Side-chain changes in a minibinder against a Nudix hydrolase domain-containing protein

Our target is a Nudix hydrolase domain-containing protein from Bacteria candidate phyla.

Target sequence: MTNYYNDLTTDPKEELLSHVDENDIEIEGIRREECHNESIKPWHRNSHVYIVNSKGELYITRRSHTKDTSPDLLTVTTAGHIRYQEDPKESAQRELMEELCLEATIHFVKKYKVDYGFEREFIYVYFGKTDNVPKIGNEEVGAIIPMPLDNVVKGIKDGSLKLAPGAQDVIQILISENILRHEMFN

Starting binder: MEGLAFEIQFRIPDKDTGKIVRITLYRDEEGNIRVYEDAEDAPDGQKFIKAFKTMEEVDDFLF

This is the structural model for those sequences.
């Protein structure tokens, strides 16, 4: 009767995520599997957090091999769904603590409306700077890799660095808009 | 970790126990790779394990 896998592979199934209309107005809570329904493609909310340290290194992470979407792919510091009736900034702070045991002051940068074929979402982007050292906090994260921000920008531009869908789209826009720069993290 | 550059942190099963441990690699000023493991009884929460000159040696040691 008991699930002894501990475990963990599980993205939380009972968690209600924020289902919104095309104008980012919250409608209801829906389950994760419904957010990823490729036939319906319900609009939902996601947060992307970029954290740098005083050395100008951005913390890139690798998704765990156990993730249901994009296993083993690189992504930004954290990327996660915003829960129904959760404040987006509080959601971003929660993900930093759960996935990286990281407390950092973050600030809202921009919101993007993104449709990338298999899902549609509003992505709230936050930047932060801290010399607190992250630590893998749960099974969601496979690795933490500090990368000089200039190398990240160059790698995205020349194709040598690629991130999971969604994260790739957003980071390319941030670069094209000249937002992903050291001084924007203060 | 003063004087050390954070290279990567990842999770692996310990060779002896199979228990998942968190490993952090740092580079020192001489370019050596220093292997640390999370340990609650360590002063900074991490225990120095060993240093190597090459990543190949680290891979052989850990995997």
């Amino acid at each position: 009767m008991t699930n002894y896998y501990n475990d963990l592979t599980t993205d939380p199934k009972e968690e209600l995520l924020s289902h919104v209309d095309e104008n980012d107005i919250e409608i209801e809570g829906i389950r994760r599997e419904e957010c990823h329904n490729e036939s319906i493609k319900p609009w939902h909310r996601n947060s992307h957090v970029y954290i740098v340290n005083s050395k100008g290194e951005l913390y890139i992470t690798r998704r765990s091999h156990t993730k249901d979407t994009s296993p083993d792919l690189l992504t930004v510091t954290t990327a996660g769904h915003i829960r129904y009736q959760e404040d987006p900034k509080e959601s971003a702070q929660r993900e930093l603590m759960e996935e990286l045991c990281l407390e950092a002051t973050i600030h809202f940068v921009k919101k993007y409306k993104v449709d990338y074929g298999f899902e549609r979402e509003f992505i709230y982007v936050y930047f932060g700077k801290t010399d607190n050292v992250p630590k893998i906090g749960n099974e969601e994260v496979g690795a933490i890799i500090p990368m000089p921000l200039d190398n990240v920008v160059k790698g995205i531009k020349d194709g040598s660095l690629k991130l999971a869908p969604g994260a790739q789209d957003v980071i390319q826009i941030l670069i094209s808009e000249n937002i992903l720069r050291h001084e924007m993290f203060n | 970790m003063e004087g050390l550059a954070f290279e990567i942190q990842f999770r692996i099963p310990d060779k002896d126990t199979g228990k998942i441990v968190r490993i952090t690699l740092y580079r020192d000023e001489e370019g050596n790779i220093r292997v640390y493991e999370d340990a609650e009884d360590a002063p900074d929460g991490q225990k120095f394990i060993k240093a190597f000159k090459t990543m190949e040696e680290v891979d052989d040691f850990l995997f």

All structures and binding effects here are computed, not measured, and may be mistaken.

1. We begin with R22I. R22, on the binder's second strand, rests against the target's K135 and I136. Of the two, the starting design and the mutant, the better predicted binder is the mutant, which becomes our incumbent, the design to beat. I22 keeps the contact with I136 and leaves K135 alone. The gain probably comes from removing a positive charge beside that lysine while giving I136 a nonpolar neighbour.

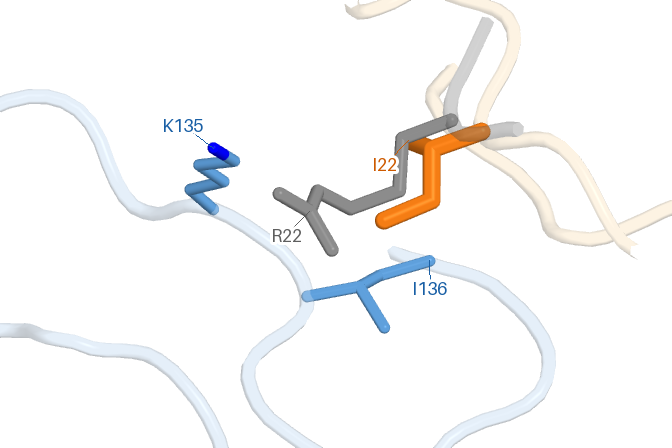
R22I beside target K135 and I136, with the old side chain gray, the new one orange and the target's residues blue. Throughout, dashed lines are the polar contacts of just the one model drawn; a bond that most other predictions lack is treated as absent in the text.

2. Next is D38R, on the binder's third strand, where the aspartate has no lasting contact with the target. As a result of D38R, predicted affinity decreases sharply. The mutant cannot be placed reliably on the target, so we have no contacts to explain the loss.

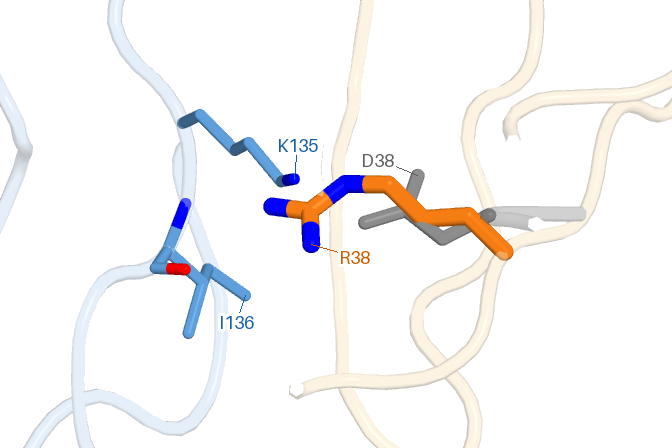
D38R laid onto the incumbent's pose, near target K135 and I136.

3. Now we pair R11K with K53P. R11, on the binder's first strand, lies against target I136 and E139 and shares a backbone hydrogen bond with G142. The binder's K53 sits in a loop, with no regular target partner. Swap in both and we end up with a weaker predicted binder. K11 keeps I136 and G142, loses E139, and hydrogen-bonds to the target backbone at N138 and V141. Binder F6 picks up target Y59, while P53 stays uninvolved. This mutant alone cannot tell us which mutation is responsible.

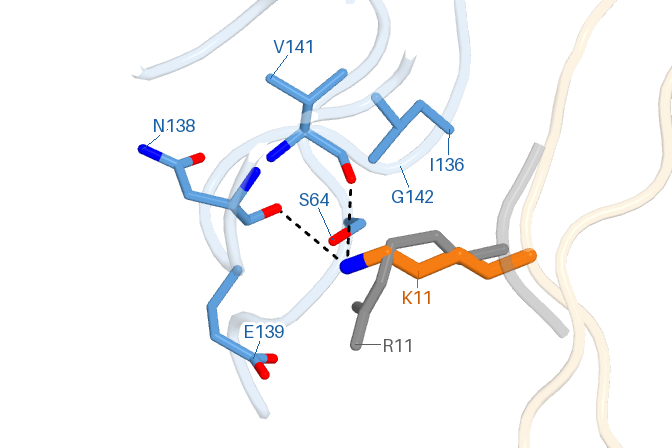
R11K among target S64, I136, N138, E139, V141 and G142.

4. Consider F6Y. F6, on the binder's first strand, nestles among target V133, P134, I144 and P146. Between the incumbent and this mutant, the better predicted binder is the incumbent, by far. No dependable bound arrangement emerges for the mutant. Tyrosine adds only a hydroxyl, so this nonpolar patch may lack either room or a hydrogen-bond partner for it.

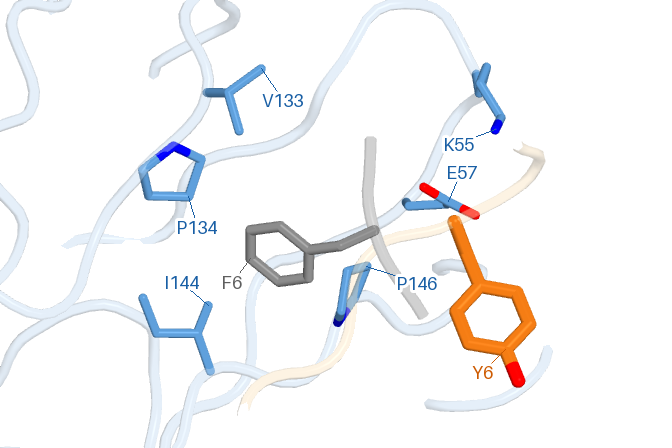
F6Y overlaid on the incumbent's pose, with target residues including V133, P134, I144 and P146.

5. This mutant combines Q9E and R11I. The binder's Q9 touches target I136, hydrogen-bonds to its backbone, and pairs backbone to backbone with I144. R11 meets target I136, E139 and G142. As a result of these mutations, modelled affinity drops steeply, and the binder's position becomes uncertain. Glutamate cannot donate a hydrogen bond as glutamine does, and isoleucine lacks arginine's reach and charge. Either could matter.

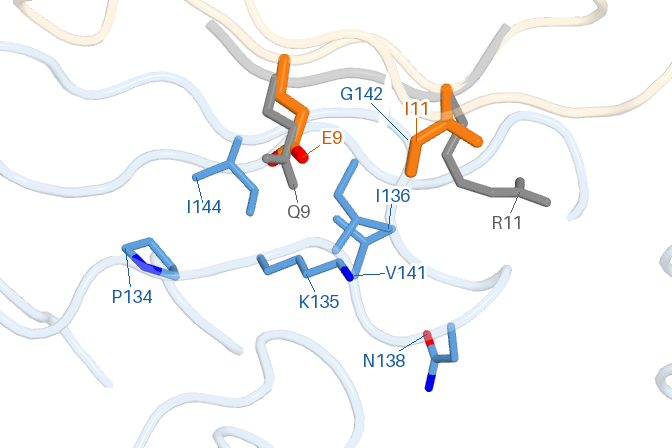
Q9E and R11I laid onto the incumbent's pose, with target residues including I136, G142 and I144.

6. Here is R11K by itself, replacing the arginine that lies along target I136 and E139. Swap in lysine and the binder is expected to end up weaker. We again see new hydrogen bonds to the target backbone at N138 and V141, binder F6 reaching target Y59, and the E139 contact gone. So the loss does not require K53P. Positive charge alone seems insufficient, perhaps because arginine's longer, flat-tipped side chain fits better against E139.

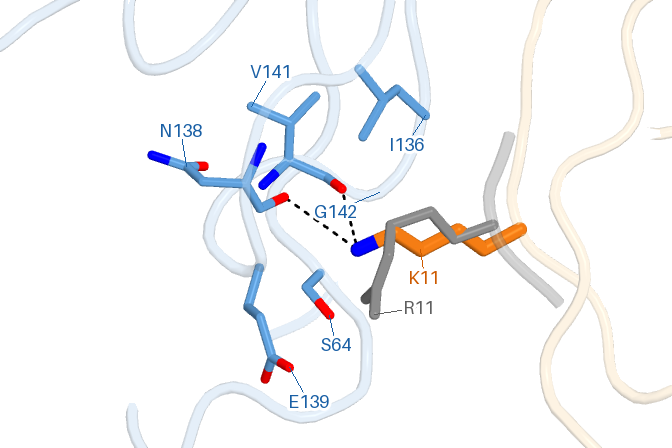
R11K with target S64, I136, N138, E139, V141 and G142.

7. With D38Y, we return to the binder aspartate that has no consistent target partner. Of the incumbent and the mutant, the predictions strongly prefer the incumbent. The mutant's placement is unresolved, and the contacts offer no reason for the result.

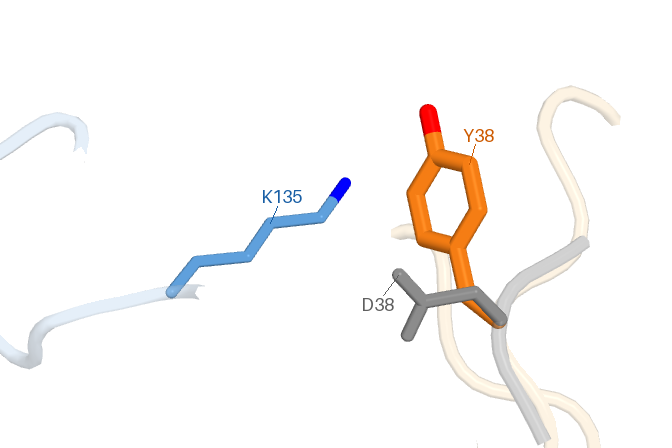
D38Y overlaid on the incumbent's pose, near target K135.

8. Take Q9L together with I22M. Both old residues touch target I136, and Q9 also hydrogen-bonds to the target backbone at I136 and I144. With this pair, computed affinity decreases greatly, and we get no trustworthy picture of the complex. Leucine gives up glutamine's side-chain hydrogen bonding, a plausible cost, but we cannot separate that from the effect of methionine.

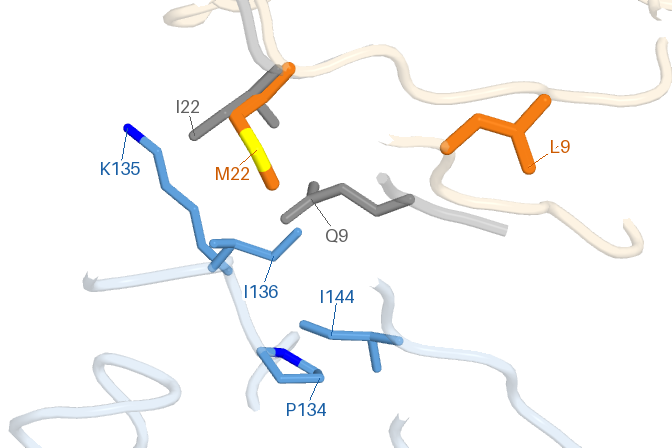
Q9L and I22M laid onto the incumbent's pose, beside target P134, K135, I136 and I144.

9. F6V changes the binder ring that sits among target V133, P134, I144 and P146. Put in valine and we end up with a much weaker predicted binder, whose position on the target is in doubt. Valine is nonpolar too, but it is probably too short to cover the patch that phenylalanine spans.

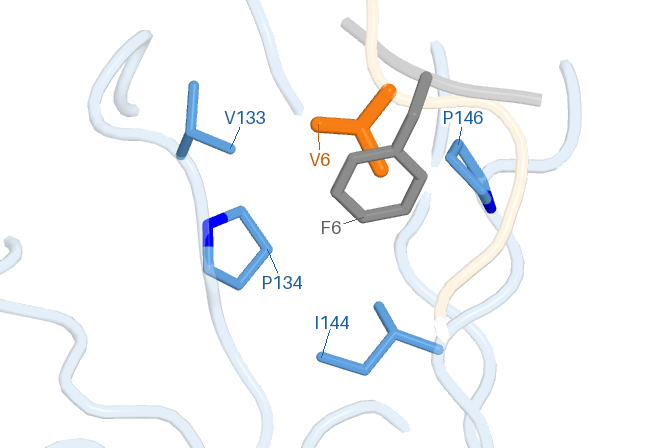
F6V with target V133, P134, I144 and P146.

10. Now comes R11V, at the binder arginine that contacts target I136, E139 and G142. Of the two designs, the better predicted binder is the incumbent, by a wide margin. The mutant yields no convincing complex. Valine generally suits a strand, so the loss more likely reflects the missing length and charge of arginine.

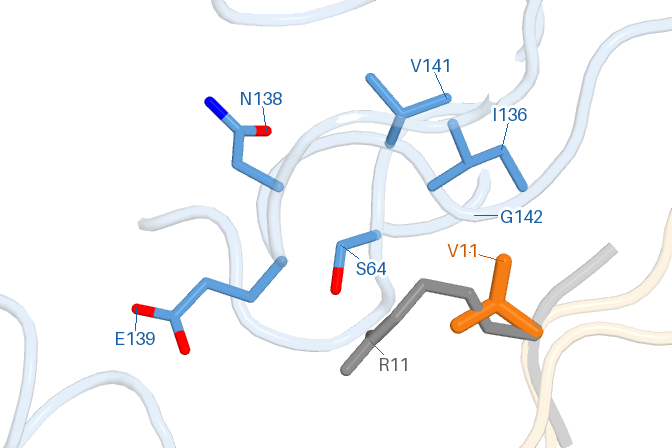
R11V overlaid on the incumbent's pose, with target residues including I136, E139 and G142.

11. We combine E7L and D38R. E7, on the binder's first strand, only grazes target P146, and D38 has no stable target contact. As a result of the pair, predicted affinity increases greatly, and both mutations join R22I in the incumbent. L7 just brushes target I145 and P146, while R38 hydrogen-bonds to the backbone of target I136. Elsewhere, binder F6 gains target Y59, binder R11 settles against target G142, and binder D44 forms a salt bridge with target K135. Remember that D38R alone fares badly, so its effect depends on position 7. Leucine may steady the first strand in a way that lets R38 engage, although its faint contacts do not establish that, and we have no mutant with E7L alone.

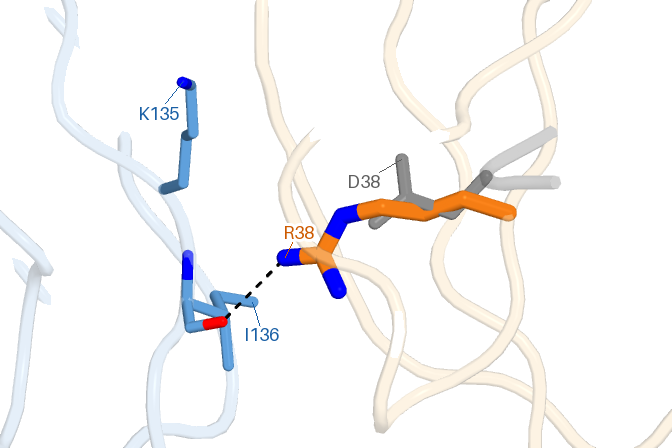
D38R beside target K135 and I136.

12. Next we pair Q9Y with R11H. In the incumbent, Q9 hydrogen-bonds to target I136 and I144, and R11 lies against target E139 and G142. Swap in both rings and the binder ends up far weaker in the prediction, with no clear bound position. Neither ring is likely to reproduce the fit of the flexible side chain it replaces, though we cannot apportion the loss.

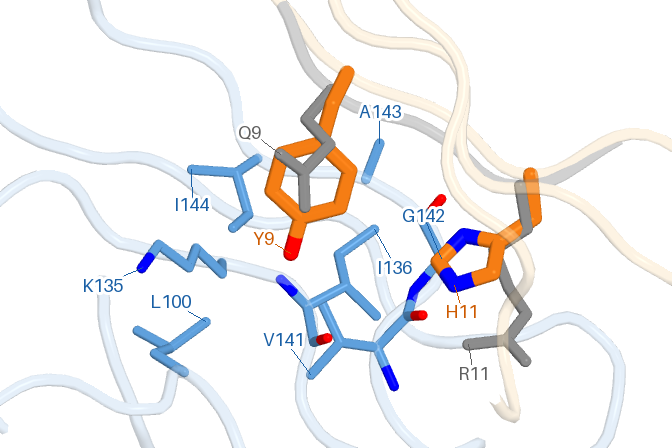
Q9Y and R11H laid onto the incumbent's pose, with target residues including I136, G142 and I144.

13. F10L alters the binder's first strand where phenylalanine covers target A143. Between the incumbent and the mutant, the better predicted binder is the incumbent. L10 makes only glancing contact with target R62, I136, G142 and A143. Alanine is small, so it may take a broad ring to fill the space above it.

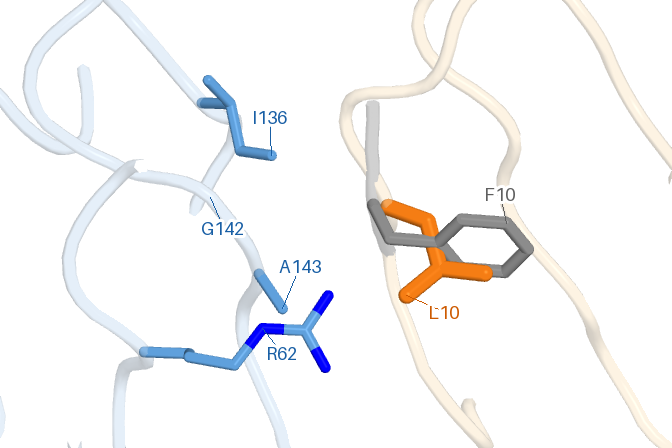
F10L with target R62, I136, G142 and A143.

14. We revisit F6V in the current incumbent, where F6 touches target Y59 as well as V133, P134, I144 and P146. As a result of F6V, expected affinity falls a long way, and the binder again has no reliable placement. The contacts gained with E7L and D38R apparently cannot make up for the missing ring.

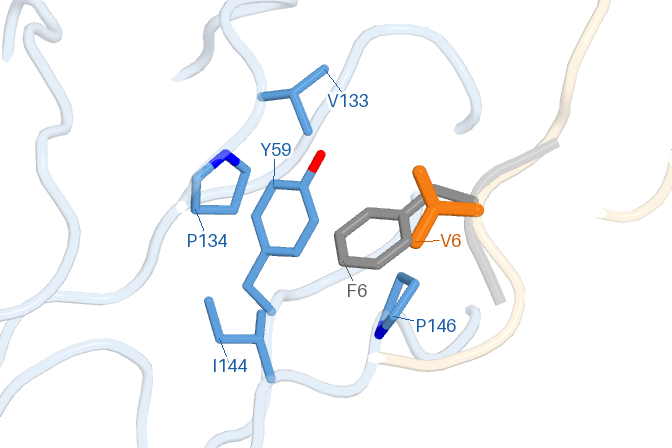
F6V overlaid on the incumbent's pose, among target Y59, V133, P134, I144 and P146.

15. I22F replaces the binder isoleucine that leans on target I136. Swap in phenylalanine and we end up with a stronger predicted binder, which becomes the incumbent. F22 keeps the I136 contact, binder I8 gains target A143, and the salt bridge from binder D44 to target K135 disappears. The larger nonpolar surface may cover I136 more fully, and that salt bridge appears dispensable.

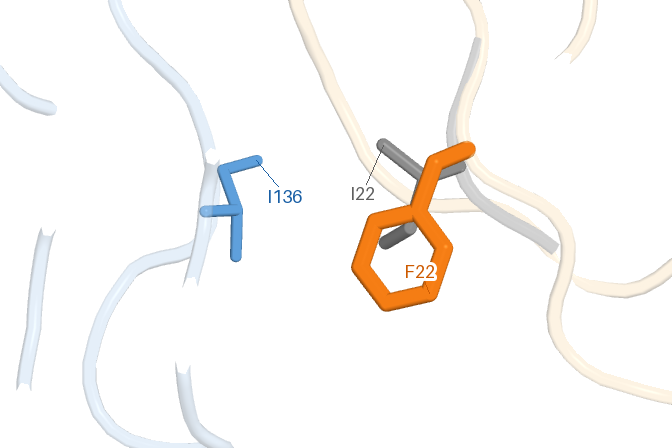
I22F beside target I136.

The best design overall carries E7L, R22F and D38R relative to the start. It is predicted to bind far better, and its interface is modelled with confidence.

Final binder: MEGLAFLIQFRIPDKDTGKIVFITLYRDEEGNIRVYERAEDAPDGQKFIKAFKTMEEVDDFLF

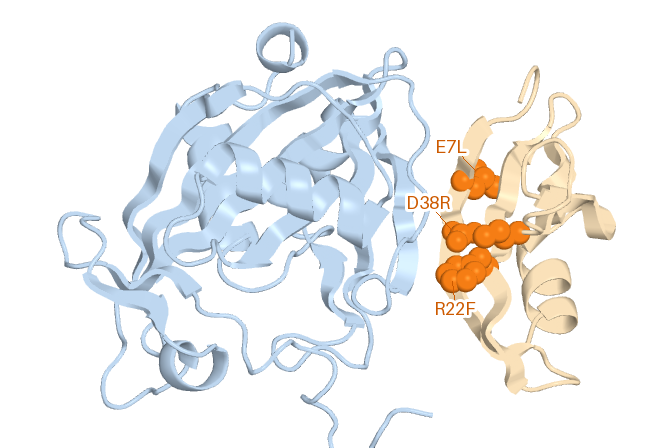
The whole final complex, with the target pale blue, the binder pale orange and the side chains that differ from the start as orange spheres.

So what does this target want? The predictions favor a binder strand that pairs with the target backbone at G142 and I144. Along that strand, they favor F6 in the patch formed by target Y59, V133, I144 and P146, nonpolar I8 against target A143 and I145, and F10 over A143. Binder Q9 supplies a hydrogen bond to the backbone of target I136, and R11 reaches target E139. Around I136, they also favor a large nonpolar residue at binder position 22, with phenylalanine the best tried, and arginine at 38 when leucine accompanies it at 7.

In the binder, the predictions argue against tyrosine or valine at 6, leucine at 10, and valine or even lysine at 11. They also disfavor arginine at 22, next to the target's K135, and arginine or tyrosine at 38 while E7 remains. Keeping Q9 looks prudent, though every mutant that replaces it also carries another mutation.